# Minibinder design against a Paenibacillaceae cytoplasmic protein

The target is a cytoplasmic protein from Paenibacillaceae, or possibly one domain of it.

Target sequence: MPAYIALLRGINVSGQKLIKMVELKQMFEQMGFGRVQTYIQSGNVLFESEDSKAALRTRIEQRIQEVFGFDVTVVIRTVEQLEYITNHCPFEADPTSAVEKVYIALLAEEPSEVNIAKLLLCTSEIDEFQLSSSKLEVYILCRQSIRKSVFTNNFLEKKLGVAATTRNWQTMSKLTVLGKALTTES

Starting binder: LRELIDIFFDFYRRYGGSFDENSLYDELVRYLAERTRRYSGEQLRRFASFIYANFDQIDALLKARSSPEAKLAALYDLFDAYREDLEDMLEEAQ

Modelled complex:
């Protein structure tokens, strides 16, 4: 049975779109998904399903609105995609830096070529980004506080014209480990 | 981060087991704001959102122990498991 990760955009941030992880897990289980596991309050859900990614996104977004009463954009990846994303990160934060961090913005859909070109013209003296080969992720190296970074989730959404949700490297790495454990064959 | 955990534990002991889901977040934010000046309002709201999102797990963890010392130790252990993510979250809110 195929294994997936659902990444919810913008939940549990400063009292907005509050969702308990127990209730999120229960919702996925009641939808008939197998081996449901949540990770951390930003809304990362591992599960198994025979459905397609497009069908999953639509069903999950609709069910969130029904259960919780607000709209949440959901990004879906397979566990194989998640492994590829984490294995192909072009950045490594300086281990001696207290402030350097790597983030991954996951795009809900592929941006237009025009909008990709607009993003590629953006520069920063201290922060870097790179669009993934699949065009579905933006890797971000923040050399100072993310609050001072130009390449925020909202900035990327505006430039690319698609919805996105961003996770730090630690979360993405942990999700990859958990996803591999889910798909490990005996 | 330990200061926030200690204030939360004091809040939990005062109100534990009787939280209305709709009021837990707002009451915790207010309680934190009254007891520390080391954090911005945004930092306190993010901490309270973390507690809210994980409250059933936290409540179960604390109820599984009998003494305040054992409860607080278990709470520290839970937060240590998420330390980097929580510190990153609080840094983003500065």
């Amino acid at each position: 049975m195929p294994a997936y990760i659902a990444l919810l955009r913008g939940i549990n941030v400063s009292g907005q779109k509050l969702i308990k992880m127990v209730e999120l897990k229960q919702m996925f289980e009641q939808m008939g998904f197998g081996r449901v596991q949540t990770y951390i309050q930003s809304g990362n859900v591992l599960f198994e399903s025979e459905d397609s990614k497009a069908a999953l996104r639509t069903r999950i977004e609709q069910r969130i609105q029904e259960v919780f009463g607000f709209d949440v954009t959901v990004v879906i990846r397979t566990v194989e995609q998640l492994e590829y994303i984490t294995n192909h990160c072009p950045f490594e934060a300086d281990p001696t830096s207290a402030v350097e961090k790597v983030y991954i913005a996951l795009l809900a859909e592929e941006p237009s070529e025009v909008n990709i070109a607009k993003l590629l013209l953006c520069t920063s003296e201290i922060d870097e980004f790179q669009l993934s080969s699949s065009k579905l992720e933006v890797y971000i190296l923040c050399r100072q506080s993310i609050r001072k970074s130009v390449f925020t989730n909202n900035f990327l959404e505006k430039k690319l014209g698609v919805a996105a949700t961003t996770r730090n490297w630690q979360t993405m790495s942990k999700l990859t480990v958990l996803g591999k454990a889910l798909t490990t064959e005996s | 981060l330990r200061e926030l955990i200690d204030i939360f534990f004091d809040f939990y002991r005062r109100y534990g087991g009787s939280f209305d889901e709709n009021s837990l977040y707002d009451e915790l934010v207010r309680y934190l704001a009254e007891r520390t000046r080391r954090y911005s309002g945004e930092q306190l709201r993010r901490f309270a959102s973390f507690i809210y999102a994980n409250f059933d797990q936290i409540d179960a963890l604390l109820k599984a122990r009998s003494s305040p010392e054992a409860k607080l130790a278990a709470l520290y252990d839970l937060f240590d498991a998420y330390r980097e993510d929580l510190e990153d979250m609080l840094e983003e809110a500065q």

Every structure and every statement about binding here comes from computation, not from experiment.

## 1. F9L, Y25H, E69A

The starting design is our first reference. Binder Y25, in helix 2, rests against target G15 and L18 and hydrogen-bonds to the backbone of S14 and G15; F9 and E69 make no steady target contact.

Predicted affinity is essentially unchanged, so the reference stays. H25 keeps the packing without the hydrogen bonds, suggesting that a ring matters more here than the hydroxyl.

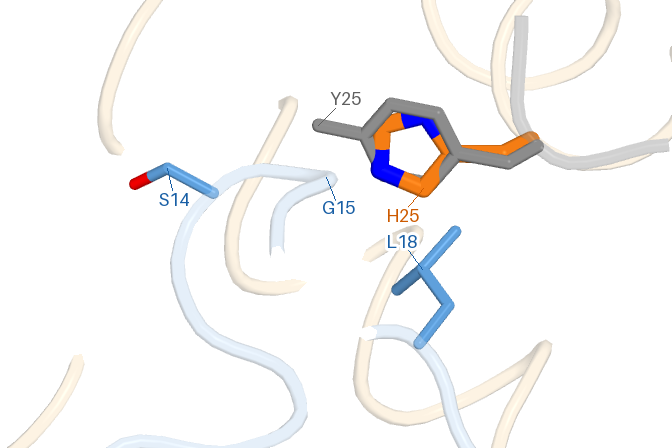
Y25H beside target S14, G15 and L18, with the old side chain gray, the new one orange and target residues blue. Only one of the repeated predictions is pictured each time, with dashes for its possible hydrogen bonds; the text counts only contacts that most of the models share.

## 2. Y82R, D85P, D88Y, E92L

All four changes fall in helix 4. Binder Y82 and D85 lie against target I40, and D85 hydrogen-bonds to Y39, N168 and T171. D88 forms a salt bridge with target K101 and hydrogen-bonds to Y103 and N168, while E92 bonds to Y103 and touches I146.

Predicted affinity is far lower, and the mutant cannot be placed reliably on the target. Losing both aspartates probably dismantles the polar network, and proline may also distort the helix.

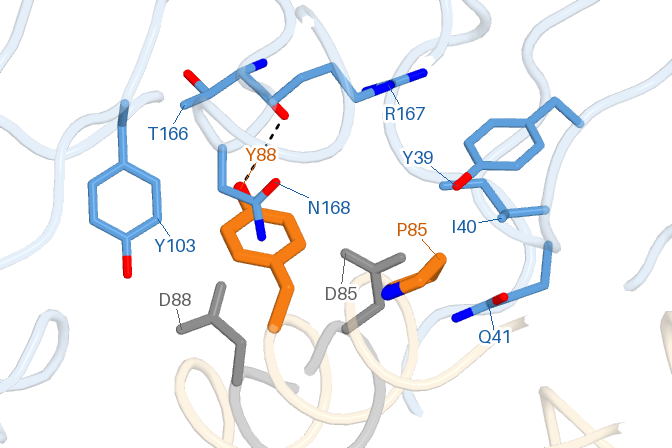
D88Y and D85P near target Y39, I40, Q41, Y103 and N168.

## 3. R46T, Y52E, E84T, D85N

In helix 3, binder R46 grazes target V13 and S14, and Y52 lies across L18 and K20. In helix 4, E84 touches target Q170, beside D85 and its hydrogen bonds.

Predicted affinity drops sharply, and the binding mode becomes uncertain. Glutamate is a poor substitute for a ring against leucine, and asparagine lacks aspartate's charge; either could be responsible.

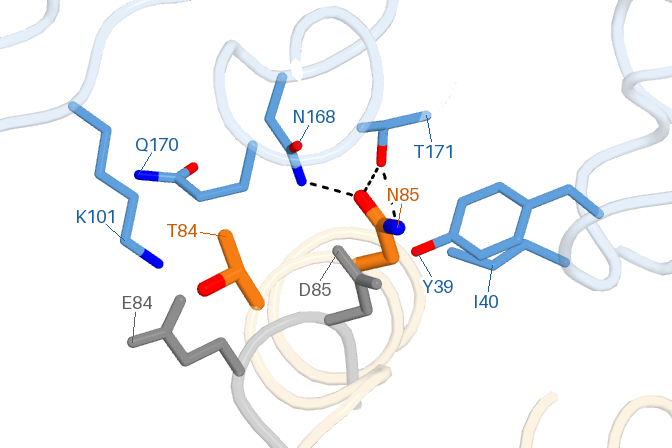
D85N and E84T near target Y39, I40, N168, Q170 and T171.

## 4. E21Q, S49L, D85P, E92H

Binder E21 touches target K20, and S49 sits against N12 while hydrogen-bonding to the G15 backbone. D85 and E92 belong to the polar face of helix 4.

The mutant has much lower predicted affinity and no dependable placement. Leucine cannot make the serine's hydrogen bond, but the proline at 85 is an equally plausible cause.

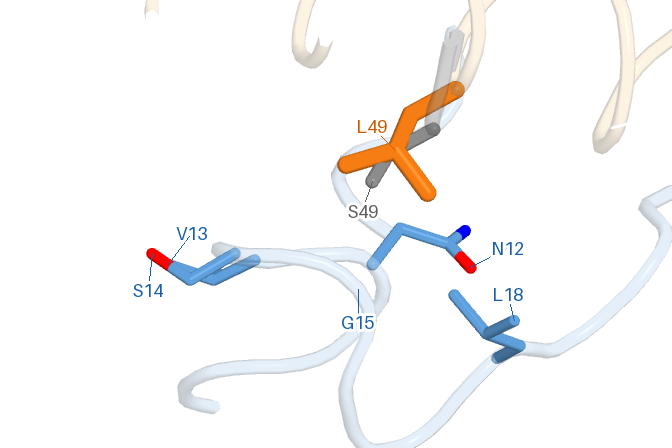
S49L beside target N12, S14, G15 and L18.

## 5. E21D, R46Q, Y52W, D88L

Binder E21 and Y52 share target K20, with Y52 also covering L18. R46 is peripheral, whereas D88 engages target K101, Y103 and N168.

Predicted affinity is lower, and the modelled complex is too uncertain to read. I suspect D88L, since leucine offers neither a salt bridge nor side-chain hydrogen bonds, though tryptophan may also be too large at 52.

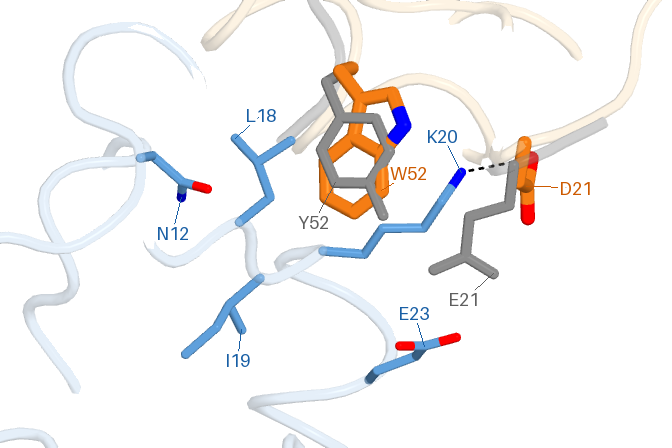
Y52W and E21D near target L18, I19, K20 and E23.

## 6. E42M, A53E, D56E

These changes run along helix 3. Binder E42 hydrogen-bonds to target S14, and D56 touches V22. A53 sits against target Q41 and makes a backbone-to-backbone hydrogen bond with M21.

Predicted affinity falls a long way, with no convincing docked arrangement. Where two backbones approach this closely, there is probably little room for a glutamate.

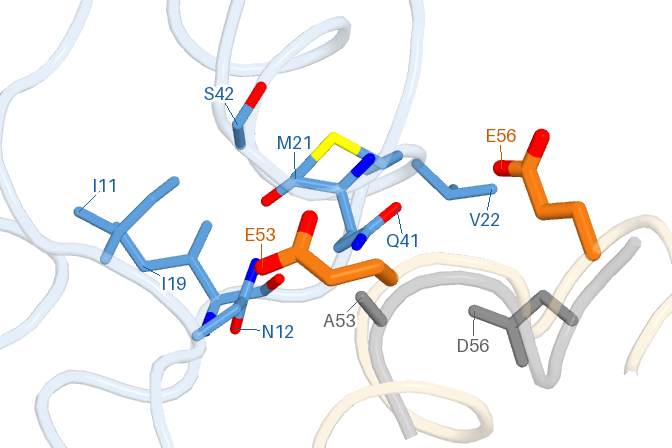
A53E and D56E laid onto the reference pose, near target N12, M21, V22 and Q41.

## 7. E21T, M89Q, E92L

Binder E21 leans on target K20, M89 only brushes Q41, and E92 contacts Y103 and I146.

Predicted affinity is higher, and this mutant becomes the reference. T21 adds a hydrogen bond to target K20, Q89 remains marginal, and L92 gives up the Y103 bond but stays against I146, a natural partner for leucine. Nearby, binder D85 trades target T171 for Q41, D88 settles against Y103, and Q94 against R147. The gain cannot be assigned to one change.

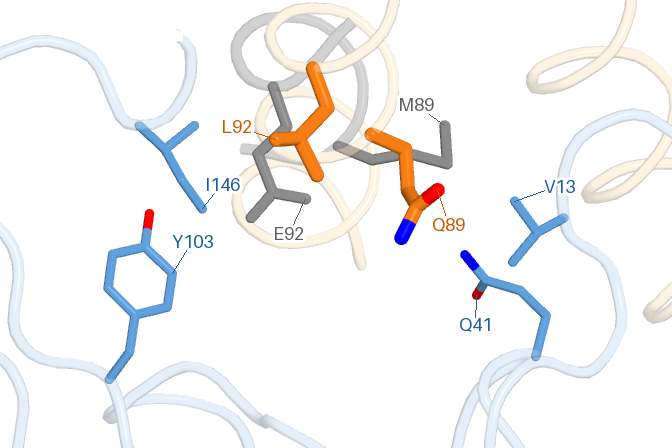
E92L and M89Q with target V13, Q41, Y103 and I146.

## 8. S49Y, E84L, D88Q

Binder S49 bonds to the target's G15 backbone, E84 touches Q170, and D88 holds K101, Y103 and N168.

Predicted affinity is far lower, and the binder's position is unresolved. Tyrosine may crowd the target loop around G15, while glutamine, although polar, cannot pair charges with K101.

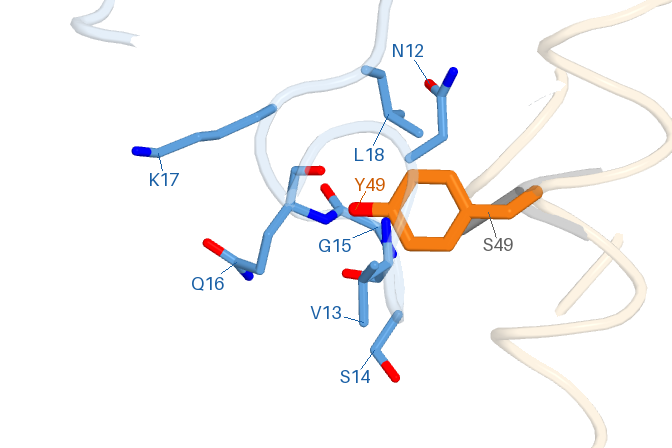
S49Y laid onto the reference pose, beside the target stretch from N12 to L18.

## 9. R45Y, A53D, L92E

Binder R45 rests on target S14, A53 fits against N12, Q41 and the M21 backbone, and L92 meets I146.

Again predicted affinity is much lower, without a trustworthy pose. The starting design docked with E92, so that reversion is unlikely to be the whole explanation. As in mutant 6, an acid at the tight position 53 is the likelier culprit.

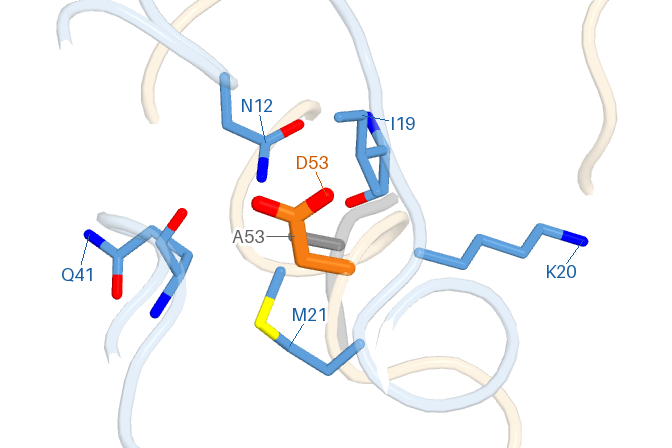
A53D laid onto the reference pose, near target N12, M21 and Q41.

## 10. Y52F, Y82S, L92P

Binder Y52 covers target L18, I19 and K20, Y82 covers I40, and L92 sits against I146.

The result is a large loss of predicted affinity. F52 keeps the tyrosine's contacts, but S82 no longer reaches I40 and P92 leaves I146. Binder D85 also loses its bond to target Q41, and Q94 its packing with R147. The damage therefore seems to lie along helix 4.

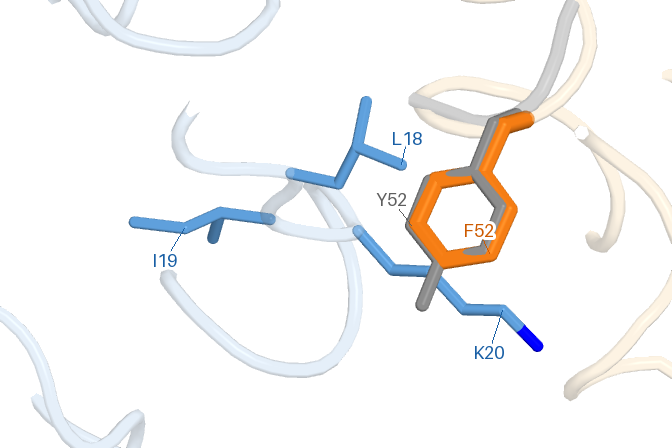
Y52F against target L18, I19 and K20.

## 11. R45I, F50K, Y82I

Binder R45, F50 and Y82 lie against target S14, Q41 and I40, respectively.

Predicted affinity comes out far lower. I82 still reaches I40, but I45 loses steady contact and K50 hardly meets Q41. Binder Y25, E42 and R46 lose hydrogen bonds to target G15 or S14, while D85 and Q89 find S42. The binder appears to shift, loosening its hold on the S14 loop.

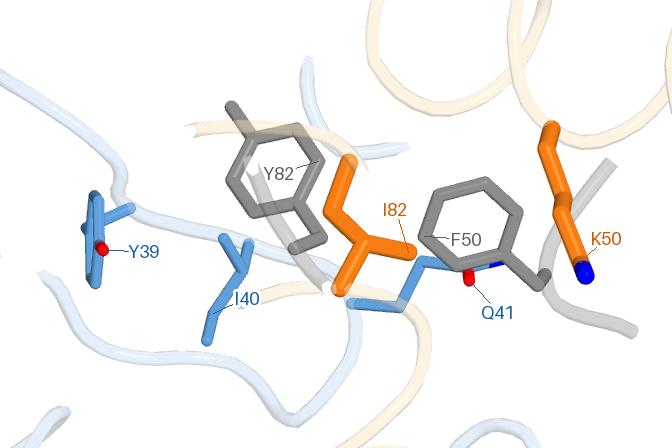
Y82I and F50K near target Y39, I40 and Q41.

## 12. F9L, S40N, G41R

Binder F9 is in helix 1, S40 in a loop, and G41 at the start of helix 3. None makes steady contact with the target.

Predicted affinity is higher, and all three changes enter the reference. The new residues also stay clear of the target, so contacts do not explain the gain. Replacing glycine might steady helix 3, but that is conjecture.

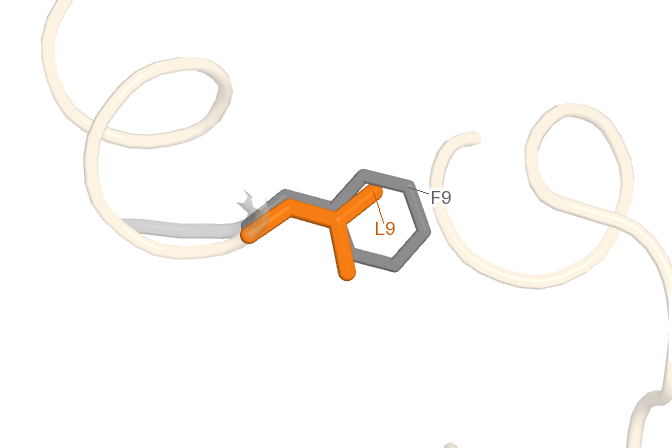
F9L, with no target residue close enough to be drawn.

## 13. E42I, L92A, Q94N

Binder E42 hydrogen-bonds to target S14, and L92 touches I146. The terminal Q94 lies along target R147 and makes a backbone hydrogen bond with it.

This mutant has lower predicted affinity. I42 and A92 make only glancing contacts, and N94 keeps the hydrogen bond but not the packing. The shorter side chains at 92 and 94 probably leave I146 and R147 poorly covered.

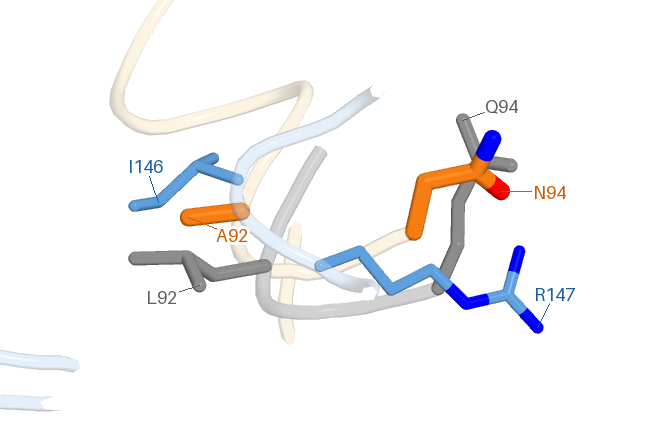
Q94N and L92A beside target I146 and R147.

## 14. E42R, R46V, F50Q, A81E

Binder E42 and R46 both hydrogen-bond to target S14, F50 rests against Q41, and A81 has no steady partner.

Predicted affinity rises, making this the new reference. R42 and V46 only skim S14, so those hydrogen bonds appear dispensable. Q50 stays against Q41, where an amide may be a better match, and E81 just reaches target Y39 and Q170. These modest contacts do not clearly account for the improvement.

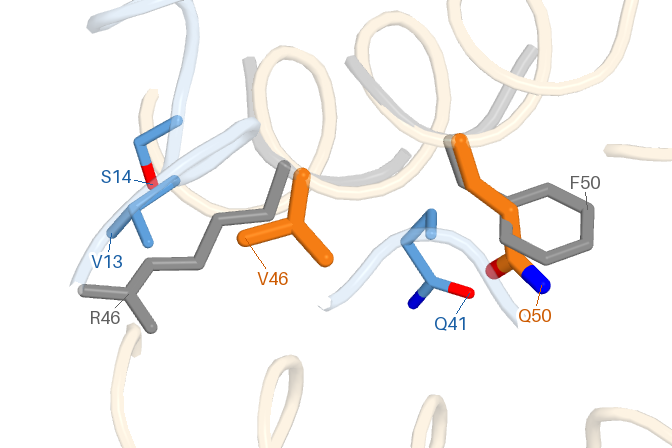
R46V and F50Q near target V13, S14 and Q41.

## 15. R42S, R45K, Y52R, L92V

Binder R42 is at the fringe of target S14, and R45 lies against it. Y52 spans target L18 and K20, and L92 contacts I146.

Predicted affinity is far lower, and no reliable pose emerges. Y52R is my main suspect, because it removes the ring from L18 and brings a positive charge toward K20.

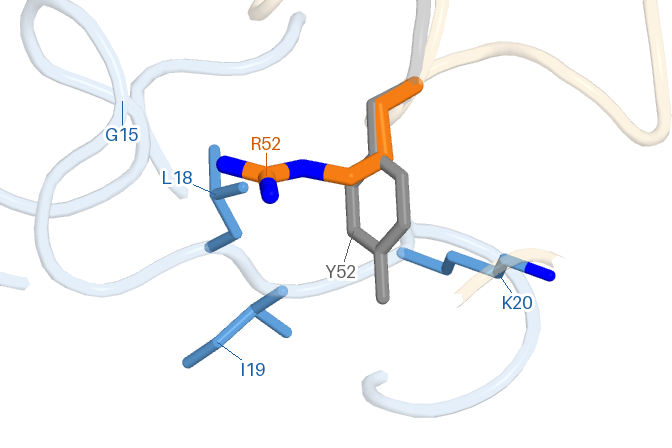
Y52R laid onto the reference pose, near target G15, L18, I19 and K20.

## 16. Y25D, L92V, Q94M

Binder Y25 now lies against target G15 and L18 without its original hydrogen bonds. L92 and Q94 meet target I146 and R147.

Predicted affinity is lower, and the reference stands. V92 and M94 retain their partners, while D25 keeps L18 but loses G15, which binder R45 now touches. Since histidine was tolerated at 25, the cost may come from replacing a ring with a small acid beside leucine.

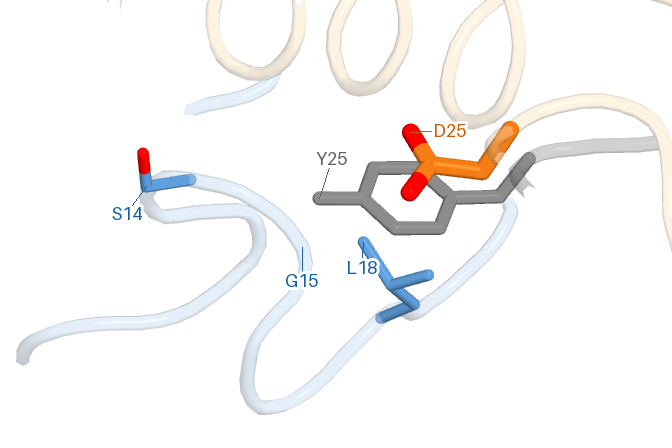
Y25D beside target S14, G15 and L18.

## The best design and what the target wants

Mutant 14 is the best overall, with a confidently modelled interface and far higher predicted affinity than the start. It carries F9L, E21T, S40N, G41R, E42R, R46V, F50Q, A81E, M89Q and E92L.

Final binder: LRELIDIFLDFYRRYGGSFDTNSLYDELVRYLAERTRRYNRRQLRVFASQIYANFDQIDALLKARSSPEAKLAALYDLFDEYREDLEDQLELAQ

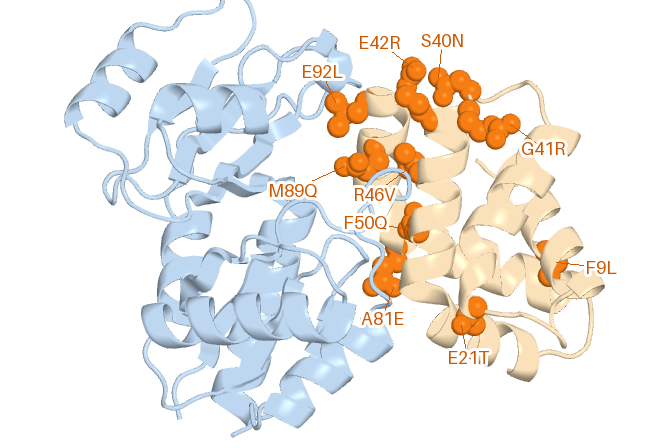
The final complex, with the target pale blue, the binder pale orange and side chains that differ from the start as orange spheres.

Every mutant combines several changes, so preferences at single positions are inferences. On binder helix 4, the predictions favor aspartate at 88, facing target K101, Y103 and N168, and at 85, facing I40 and Q41. Around them they favor tyrosine at 82 against I40, leucine at 92 against I146, and a long side chain at 94 along R147. Binder E84 and E91 complete this face, at target Q170 and S145.

On helices 2 and 3, they favor rings at binder 25 and 52 to cover target L18, and small residues where the chains come close: serine at 49 for the G15 backbone and alanine at 53 beside M21. Threonine at 21 suits target K20, glutamine at 50 fits against Q41, and arginine at 45 maintains contact with S14, while 42 and 46 are more forgiving.

The changes to avoid, on these predictions, are neutralizing D85 or D88, putting proline in helix 4, enlarging 49 or 53, and exchanging the rings at 25, 52 or 82 for charged or small side chains.